The target was an SDR family oxidoreductase from Phycisphaerae.

Target sequence: MNTIVTGAGSGIGRALAVELAARGHSLALVGRSTEKLHGTATACAAANAGCRALVMAGDLADSAFAAGVVDRTAAELGGIDVLVNCAGVAPHVPIEGTDEDVLEEAFLNNTFGPAFLIVRAWPHFLQRKSGCVVNVSSLASSDPFQGFFAYAASKAALDSFVRSMHREGGRHGIRAFSVNPGAVETPLLRSNFPLKVVPASAALAPEAVAMLIVDCIEGRREADRGRTIEIRK

Starting minibinder sequence: NIYAAQIEHAKARLGLSLEEQRNAVIQLYNLLRESEEHPEEFTDEEVAAIREWYVAAKPKWKAALAERRRRRAESRERYGGGRGRR

Predicted structure:
């Protein structure tokens, strides 16, 4: 299978990329840091020496870059089977401190980037009568903690995208899932909460979330098509 | 205390990538608000340092956002062409 993984340089995206490599996927590794993406590509090769991994560094909020991710994946790997949207930011700012820059960051990274990829990938899925999209959302999308006003709203859009993809794509063999974890031991979590605030024992391993995504891809979560799947520590 | 850990975290991130510096600007803003609401939890030196770092870092973050907007606009013009002429 040919799989695009965003946020592939760290956290859930990196853990997922390594797991998919071991399962024989060809990968498009997408993120902002070329160095982190090459680190993931090296880890994928260690898990499966035969793994083909494309490294694509750029800004997914740039619609031309996002289109290029899909186009290059289709051309160089011979198609696209799976899109996993793991990239995101989590600004932790109370409502009264939230300005247009905080909102823009949240929605560009968490909402528009995935939307651009989904829209560009959609004709490929329709042509093949097959496709799988997994959006990494959050428990915060329906139950936000204090300070997650912008973040939670931006992630709730991903849950809605999954319902739309199911409504419009189900009869075309297109499957869509939203995976909504609580705290996960990732740089994203630690960007807001040092270990003294949220101890490691209170966070999911990124591998646990990655394996749930694999279950969605491999057809073990079919009752959850078009829905959110919550995962808690 | 939890503010001391957060101060150290924000300081460390200012020396890293622009993405980490953006996260640090947000964290510094929140620390300044906490220092106004819970002044007994902060020393004067801590508040002065947080303010100094915030004032220095915020314009850089704002400039980075403006540059991102510019690059996105330029990319849409090259890629999307004539659709945007209204």
């Amino acid at each position: 299978m040919n799989t695009i993984v965003t946020g592939a340089g760290s956290g859930i995206g990196r853990a997922l990329a390594v797991e998919l490599a071991a399962r024989g996927h060809s990968l498009a590794l997408v993120g902002r840091s070329t160095e982190k993406l090459h680190g993931t590509a090296t880890a994928c090769a260690a898990a499966n020496a035969g793994c083909r991994a494309l490294v694509m560094a750029g800004d997914l909020a740039d619609s031309a870059f996002a289109a290029g991710v899909v186009d290059r994946t289709a051309a160089e790997l011979g198609g696209i089977d799976v899109l996993v949207n793991c990239a995101g930011v989590a600004p932790h700012v109370p409502i009264e401190g939230t300005d247009e820059d905080v909102l823009e960051e949240a929605f560009l990274n968490n909402t528009f980037g995935p939307a651009f990829l989904i829209v560009r990938a959609w004709p490929h899925f329709l042509q093949r009568k097959s496709g799988c999209v997994v959006n990494v959302s959050s428990l915060a999308s329906s139950d936000p903690f204090q300070g997650f006003f912008a973040y939670a709203a931006s992630k709730a859009a991903l849950d809605s995208f999954v319902r739309s993809m199911h409504r419009e794509g189900g009869r075309h063999g297109i499957r869509a899932f939203s995976v909504n974890p609580g705290a996960v031991e990732t740089p994203l979590l630690r960007s807001n909460f040092p270990l003294k605030v949220v101890p490691a024992s209170a966070a999911l391993a990124p591998e646990a979330v990655a394996m749930l995504i694999v279950d969605c891809i491999e057809g073990r979560r079919e009752a959850d098509r078009g829905r959110t799947i919550e995962i808690r520590k | 205390n939890i503010y001391a850990a957060q101060i150290e975290h924000a300081k460390a991130r200012l020396g890293l990538s622009l993405e980490e510096q953006r996260n640090a600007v947000i964290q510094l803003y929140n620390l300044l608000r906490e220092s106004e609401e819970h002044p007994e939890e902060f020393t004067d030196e801590e508040v002065a340092a947080i303010r100094e770092w915030y004032v220095a870092a915020k314009p850089k973050w704002k400039a980075a956002l403006a540059e991102r907007r510019r690059r996105r606009a330029e990319s849409r013009e090259r890629y999307g062409g004539g659709r945007g002429r209204r």

All structures and outcomes described here came from a prediction model, not from measurement, and real binding may differ.

## Design 1: R72Q and Y79H

With R72Q and Y79H in helix 3, the binder was predicted to bind worse. R72 had hydrogen-bonded to the backbone of target A61 and lain against A61, D62 and L108, while Y79 had covered target A64 and A67 and hydrogen-bonded to R120. The shorter replacements may have fallen short of these partners, but the model could not place the mutant reliably. The starting design remained the parent sequence.

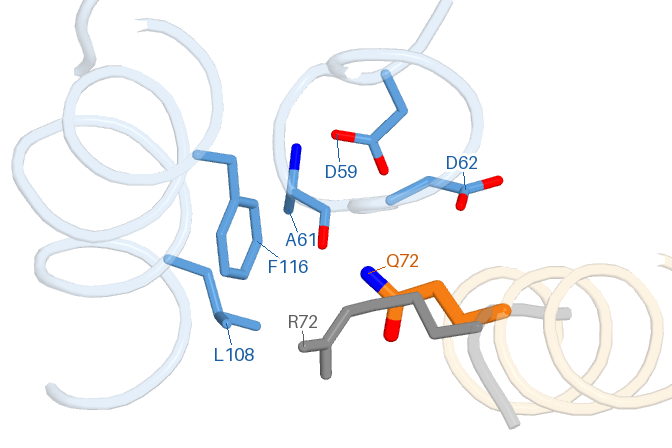
R72Q near target D59, A61, D62 and L108, with the old side chain gray, the new one orange and target residues blue. These views use one predicted model apiece and draw its polar contacts as dashes; the text counts only contacts that most of the models share.

## Design 2: Q6M and G80Y

Computed binding went up with Q6M and G80Y, and both were carried forward. In helix 1, Q6 had only grazed target V197, whereas methionine settled against it, a suitable pairing of nonpolar side chains. Y80 in helix 3 brushed target S63, where glycine had made no lasting contact. Binder N23 and Q27 also gained hydrogen bonds as R13 and R68 lost some, so the gain had no single clear source.

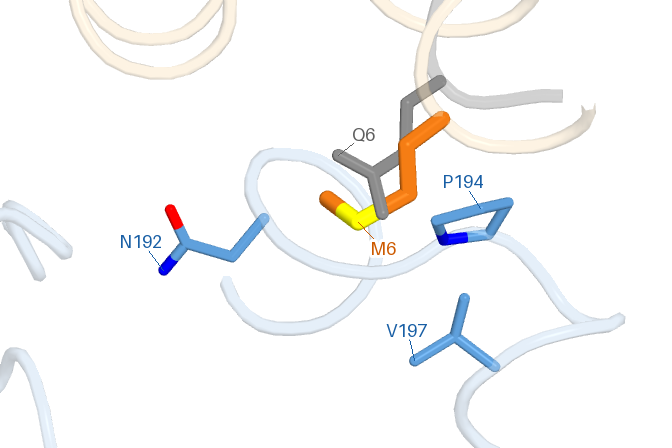
Q6M beside target N192, P194 and V197.

## Design 3: H9N and R13H

The helix 1 mutations H9N and R13H made the binder more likely to bind, by the model, and entered the parent sequence. N9 kept the histidine's contact with target P194 but moved its backbone hydrogen bond from R190 to S191. H13 rested on target S191, as arginine had. Compact polar residues may have suited this stretch, although a salt bridge regained between binder R22 and target E105 could also have contributed.

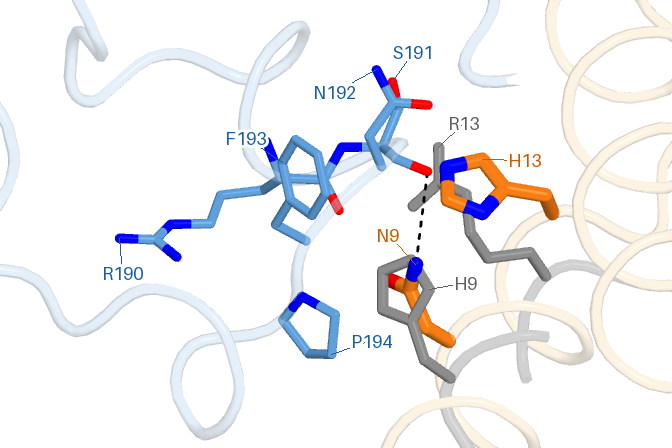
H9N and R13H with target residues R190 to P194.

## Design 4: A5I and R72Y

A5I with R72Y was predicted to bind far worse than the parent sequence and was discarded. A5 had sat against target P194 and K196, and R72 against target A61, D62 and L108. No dependable arrangement emerged for the mutant; crowding at position 5 or lost positive charge at position 72 might have been responsible.

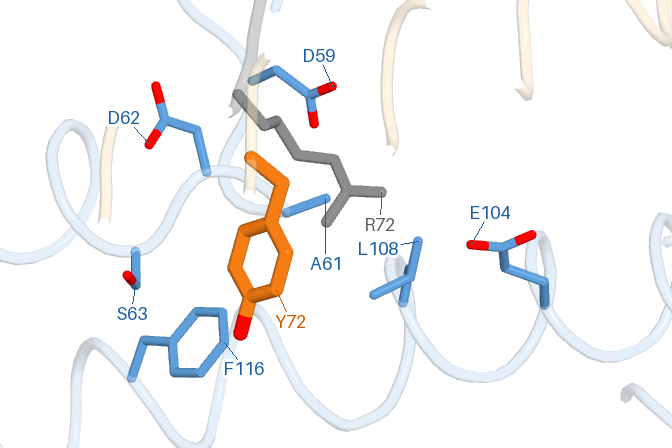
R72Y among target D59, A61, D62, E104 and L108.

## Design 5: R69Q and S75F

Computed binding fell sharply with R69Q and S75F in helix 3, and neither was kept. R69 had formed salt bridges with target D101 and E104, and S75 a hydrogen bond with target D62. Neutral glutamine cannot form a salt bridge, nor a phenyl ring replace a hydroxyl, which may explain why the binder's position became uncertain.

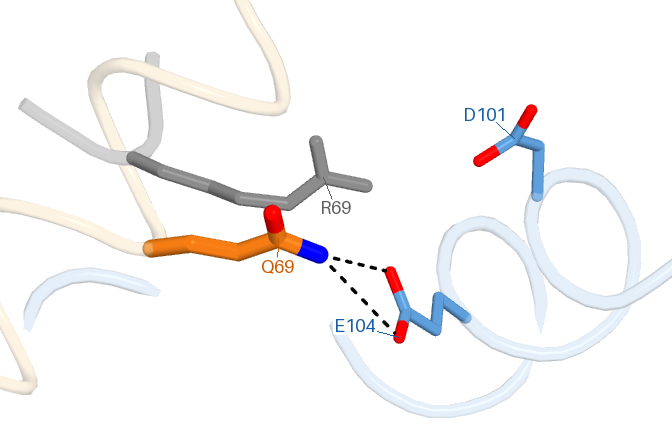
R69Q with target D101 and E104.

## Design 6: R69H and S75R

R69H and S75R left the binder much less likely to bind, by the model, and were set aside. The resulting complex was too uncertain to interpret. Histidine, short and mostly neutral, was probably a poor substitute opposite target D101 and E104. Arginine could in principle pair with target D62, but may have been too long for the serine's place.

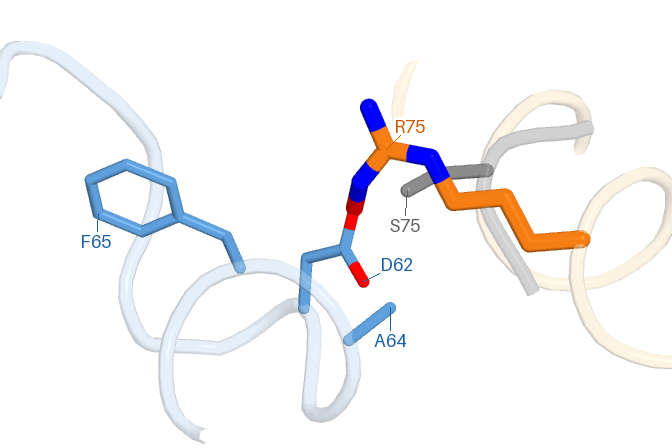
S75R near target D62, A64 and F65.

## Design 7: A5M and R72Q

The design carrying A5M and R72Q was predicted to bind far worse and was dropped. Like design 4, it enlarged the alanine facing target P194 and K196, removed the arginine beside target D62, and gave no trustworthy structure. The two effects again could not be separated.

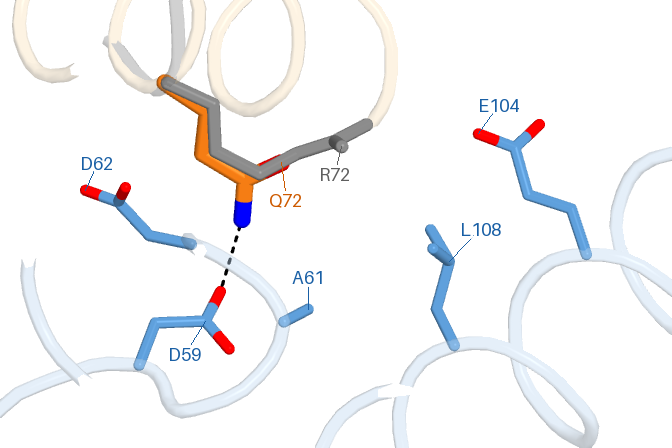
R72Q with target D59, A61, D62, E104 and L108.

## Design 8: R33P and Y79T

With R33P and Y79T, computed binding went down steeply, so the parent sequence stood. R33 in helix 2 had touched target P94 and formed a salt bridge with E96. Proline removed that charge and may have distorted the helix, while threonine offered little to replace the ring over target A64 and A67. The model settled on no clear binding mode.

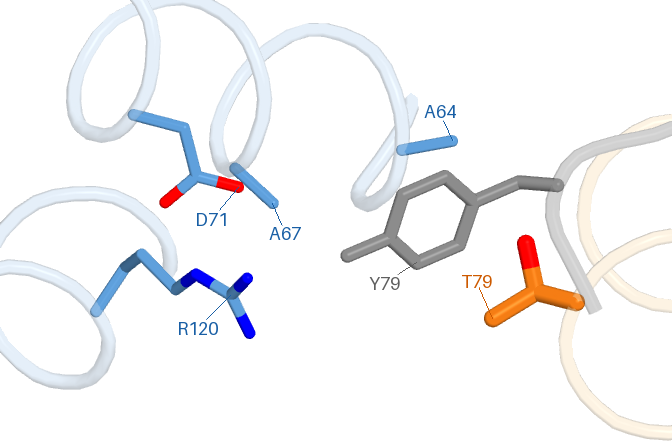
Y79T near target A64, A67, D71 and R120.

## Design 9: I26W and R72Y

Combining I26W and R72Y made the binder far less likely to bind, by the model, and neither was retained. In helix 2, W26 extended the isoleucine's contacts with target P91 and V93 to V102 and E105. Y72 hydrogen-bonded to target D59 but left L108. These added contacts did not account for the decline. Every design that replaced R72 had fared worse, suggesting that its charge mattered, although it was never mutated alone.

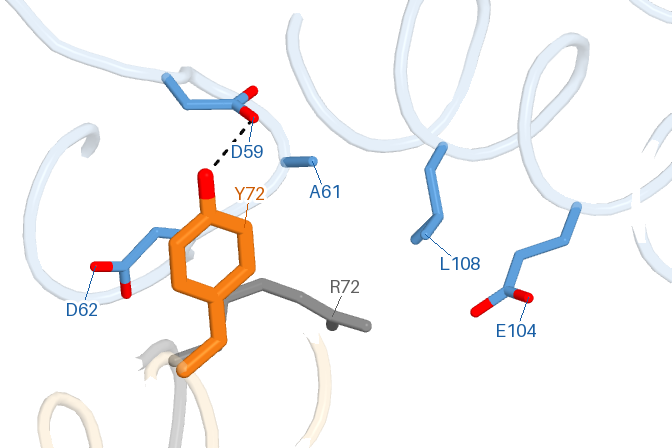
R72Y alongside target D59, A61, D62, E104 and L108.

## Design 10: R22M and R51K

Computed binding was essentially unchanged by R22M and R51K, which were not adopted. M22 in helix 2 gave up the salt bridge to target E105 but still touched it and V89, and also reached P91. Nonpolar contact may have offset the lost charge pair. Neither residue at binder position 51 engaged the target consistently.

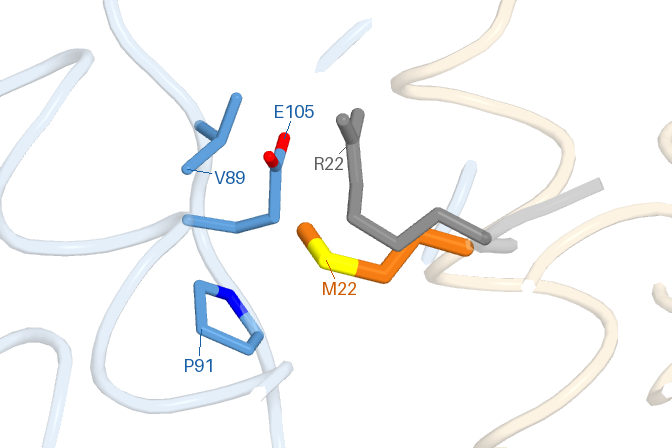
R22M with target V89, P91 and E105.

## Design 11: K62F and L65I

The binder was predicted to bind worse with K62F and L65I in helix 3, and both were rejected. K62 had formed salt bridges with target D99 and D101, whereas phenylalanine merely skimmed D101. I65 stayed on target D101 but lost the leucine's contact with E105. Removing a positive charge from this acidic surface was a plausible cause.

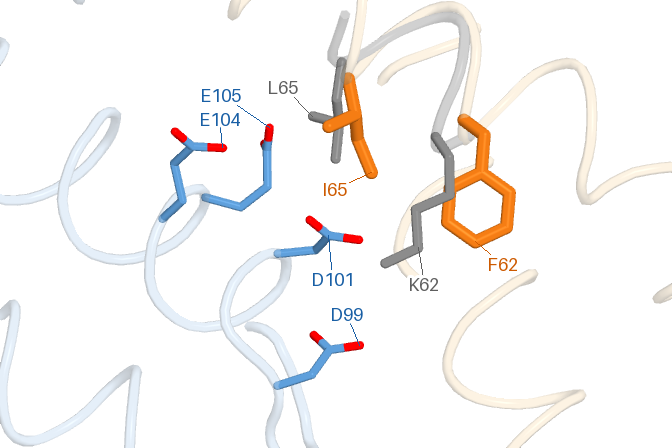
K62F and L65I with target D99, D101, E104 and E105.

## Design 12: E19D and Y79F

E19D and Y79F raised computed binding and joined the parent sequence. In helix 2, E19 had lacked a stable partner, but the shorter aspartate formed a salt bridge with target R32, despite lying near the like charge of E105. F79 still covered target A64 and A67 without the hydrogen bond to R120, suggesting that the ring mattered more than the hydroxyl.

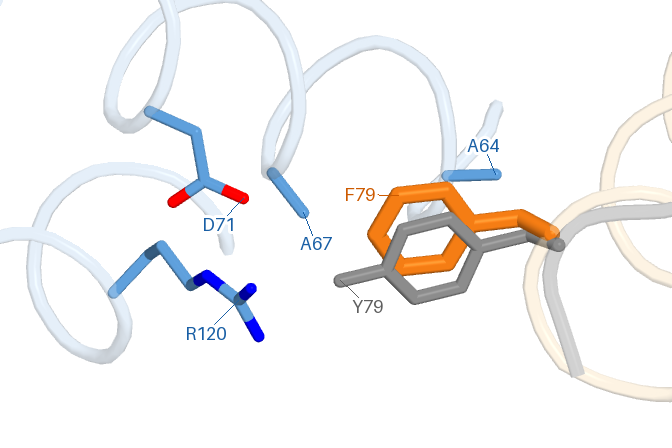
Y79F with target A64, A67, D71 and R120.

## Design 13: L65Y and F79Y

L65Y together with the reversion F79Y was predicted to bind much worse and was not kept. Y65 retained the leucine's contacts with target D101 and E105 and hydrogen-bonded to E104, while Y79 hydrogen-bonded to target D71 and R120. Binder Y80 slipped off target A64, but the contacts did not explain so large a decline.

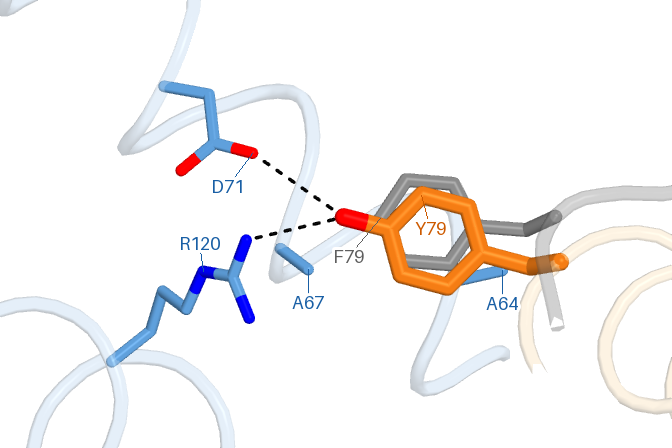
F79Y beside target A64, A67, D71 and R120.

## Design 14: I2E and Y80F

By the model, I2E and Y80F made binding less likely, and the parent sequence was unchanged. E2 in helix 1 touched target V197 as isoleucine had, but placed a charge against a nonpolar side chain, which was probably unfavorable. F80 kept the tyrosine's contact with target A64 and added S63, so any cost of losing the hydroxyl was unclear.

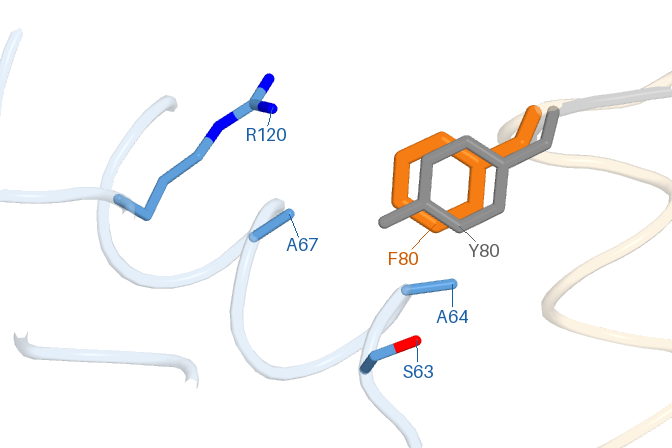
Y80F near target S63, A64, A67 and R120.

## Design 15: A5Y and R68D

Computed binding went down with A5Y and R68D, which were discarded. Y5 touched target K196, as alanine had. In helix 3, R68 had formed a salt bridge with target E105 while lying near the positive R32. Aspartate paired with R32 instead but approached the negative target D59, apparently trading one repulsion for another.

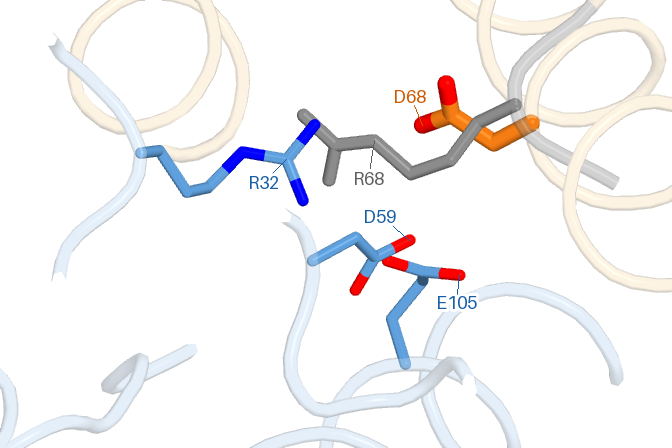
R68D with target R32, D59 and E105.

## Design 16: I7L and I26N

With I7L and I26N the binder was predicted to bind better, and this became the parent sequence. Binder position 7 had no persistent target contact before or after. N26 stayed on target V93 but left P91, while binder D19, N23 and Y29 gained contacts with target V89, N192 and P94, respectively. The smaller residue may have let helix 2 sit more snugly.

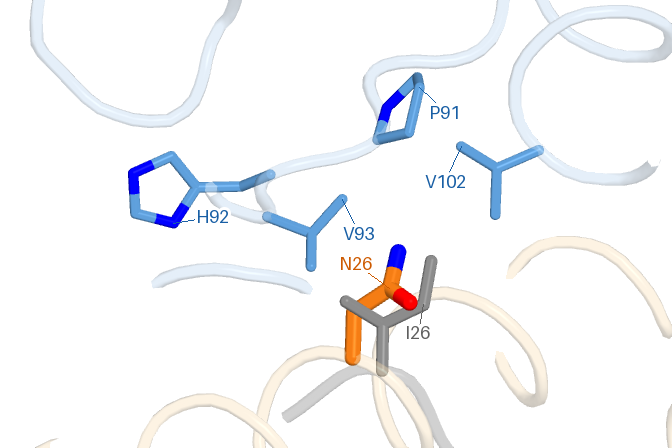
I26N beside target P91, H92, V93 and V102.

## Design 17: Q27F and R69K

Q27F and R69K lowered computed binding greatly and were not retained. F27 in helix 2 lay against target N192 but could not keep the glutamine's hydrogen bond to its backbone. K69 preserved salt bridges with target D101 and E104 but lost the one to E105. Charge alone may not have replaced arginine's broad guanidinium group, though either mutation could have been responsible.

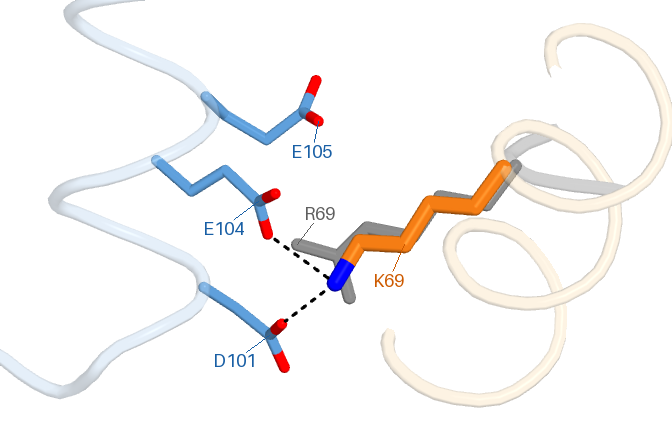
R69K with target D101, E104 and E105.

## What the predictions favored

Design 16 was the best overall. It carried Q6M, I7L, H9N, R13H, E19D, I26N, Y79F and G80Y, had a confidently modelled interface, and was predicted to bind far better than the starting design.

Final sequence: NIYAAMLENAKAHLGLSLDEQRNAVNQLYNLLRESEEHPEEFTDEEVAAIREWYVAAKPKWKAALAERRRRRAESRERFYGGRGRR

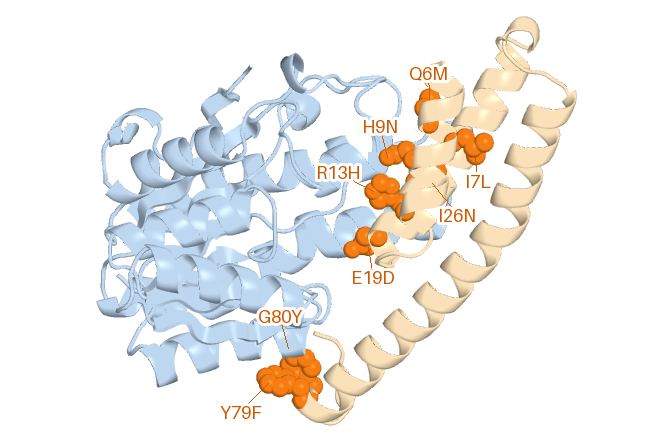
The final complex, with the target pale blue, the binder pale orange and side chains differing from the start as orange spheres.

Because mutations came in pairs, preferences at single positions remained inferences. The predictions favored positive binder residues opposite the target's acids: K62 at D99 and D101, R69 at D101, E104 and E105, R72 at D59 and E105, and R33 at E96. Target R32 was met by the short, acidic D19.

Along target R190 to N192, the predictions favored polar binder residues, namely N9, H13, N23 and Q27, while binder N30 and S75 hydrogen-bonded to the target H92 backbone and D62, respectively. Nonpolar patches suited binder M6 on V197, Y29 on V93 and P94, and an aromatic ring at position 79 over A64 and A67.

The predictions argued against replacing binder K62, R69 or R72, putting proline in helix 2, or adding bulk at positions 5, 26, 65 and 75, even where a larger side chain made additional contacts.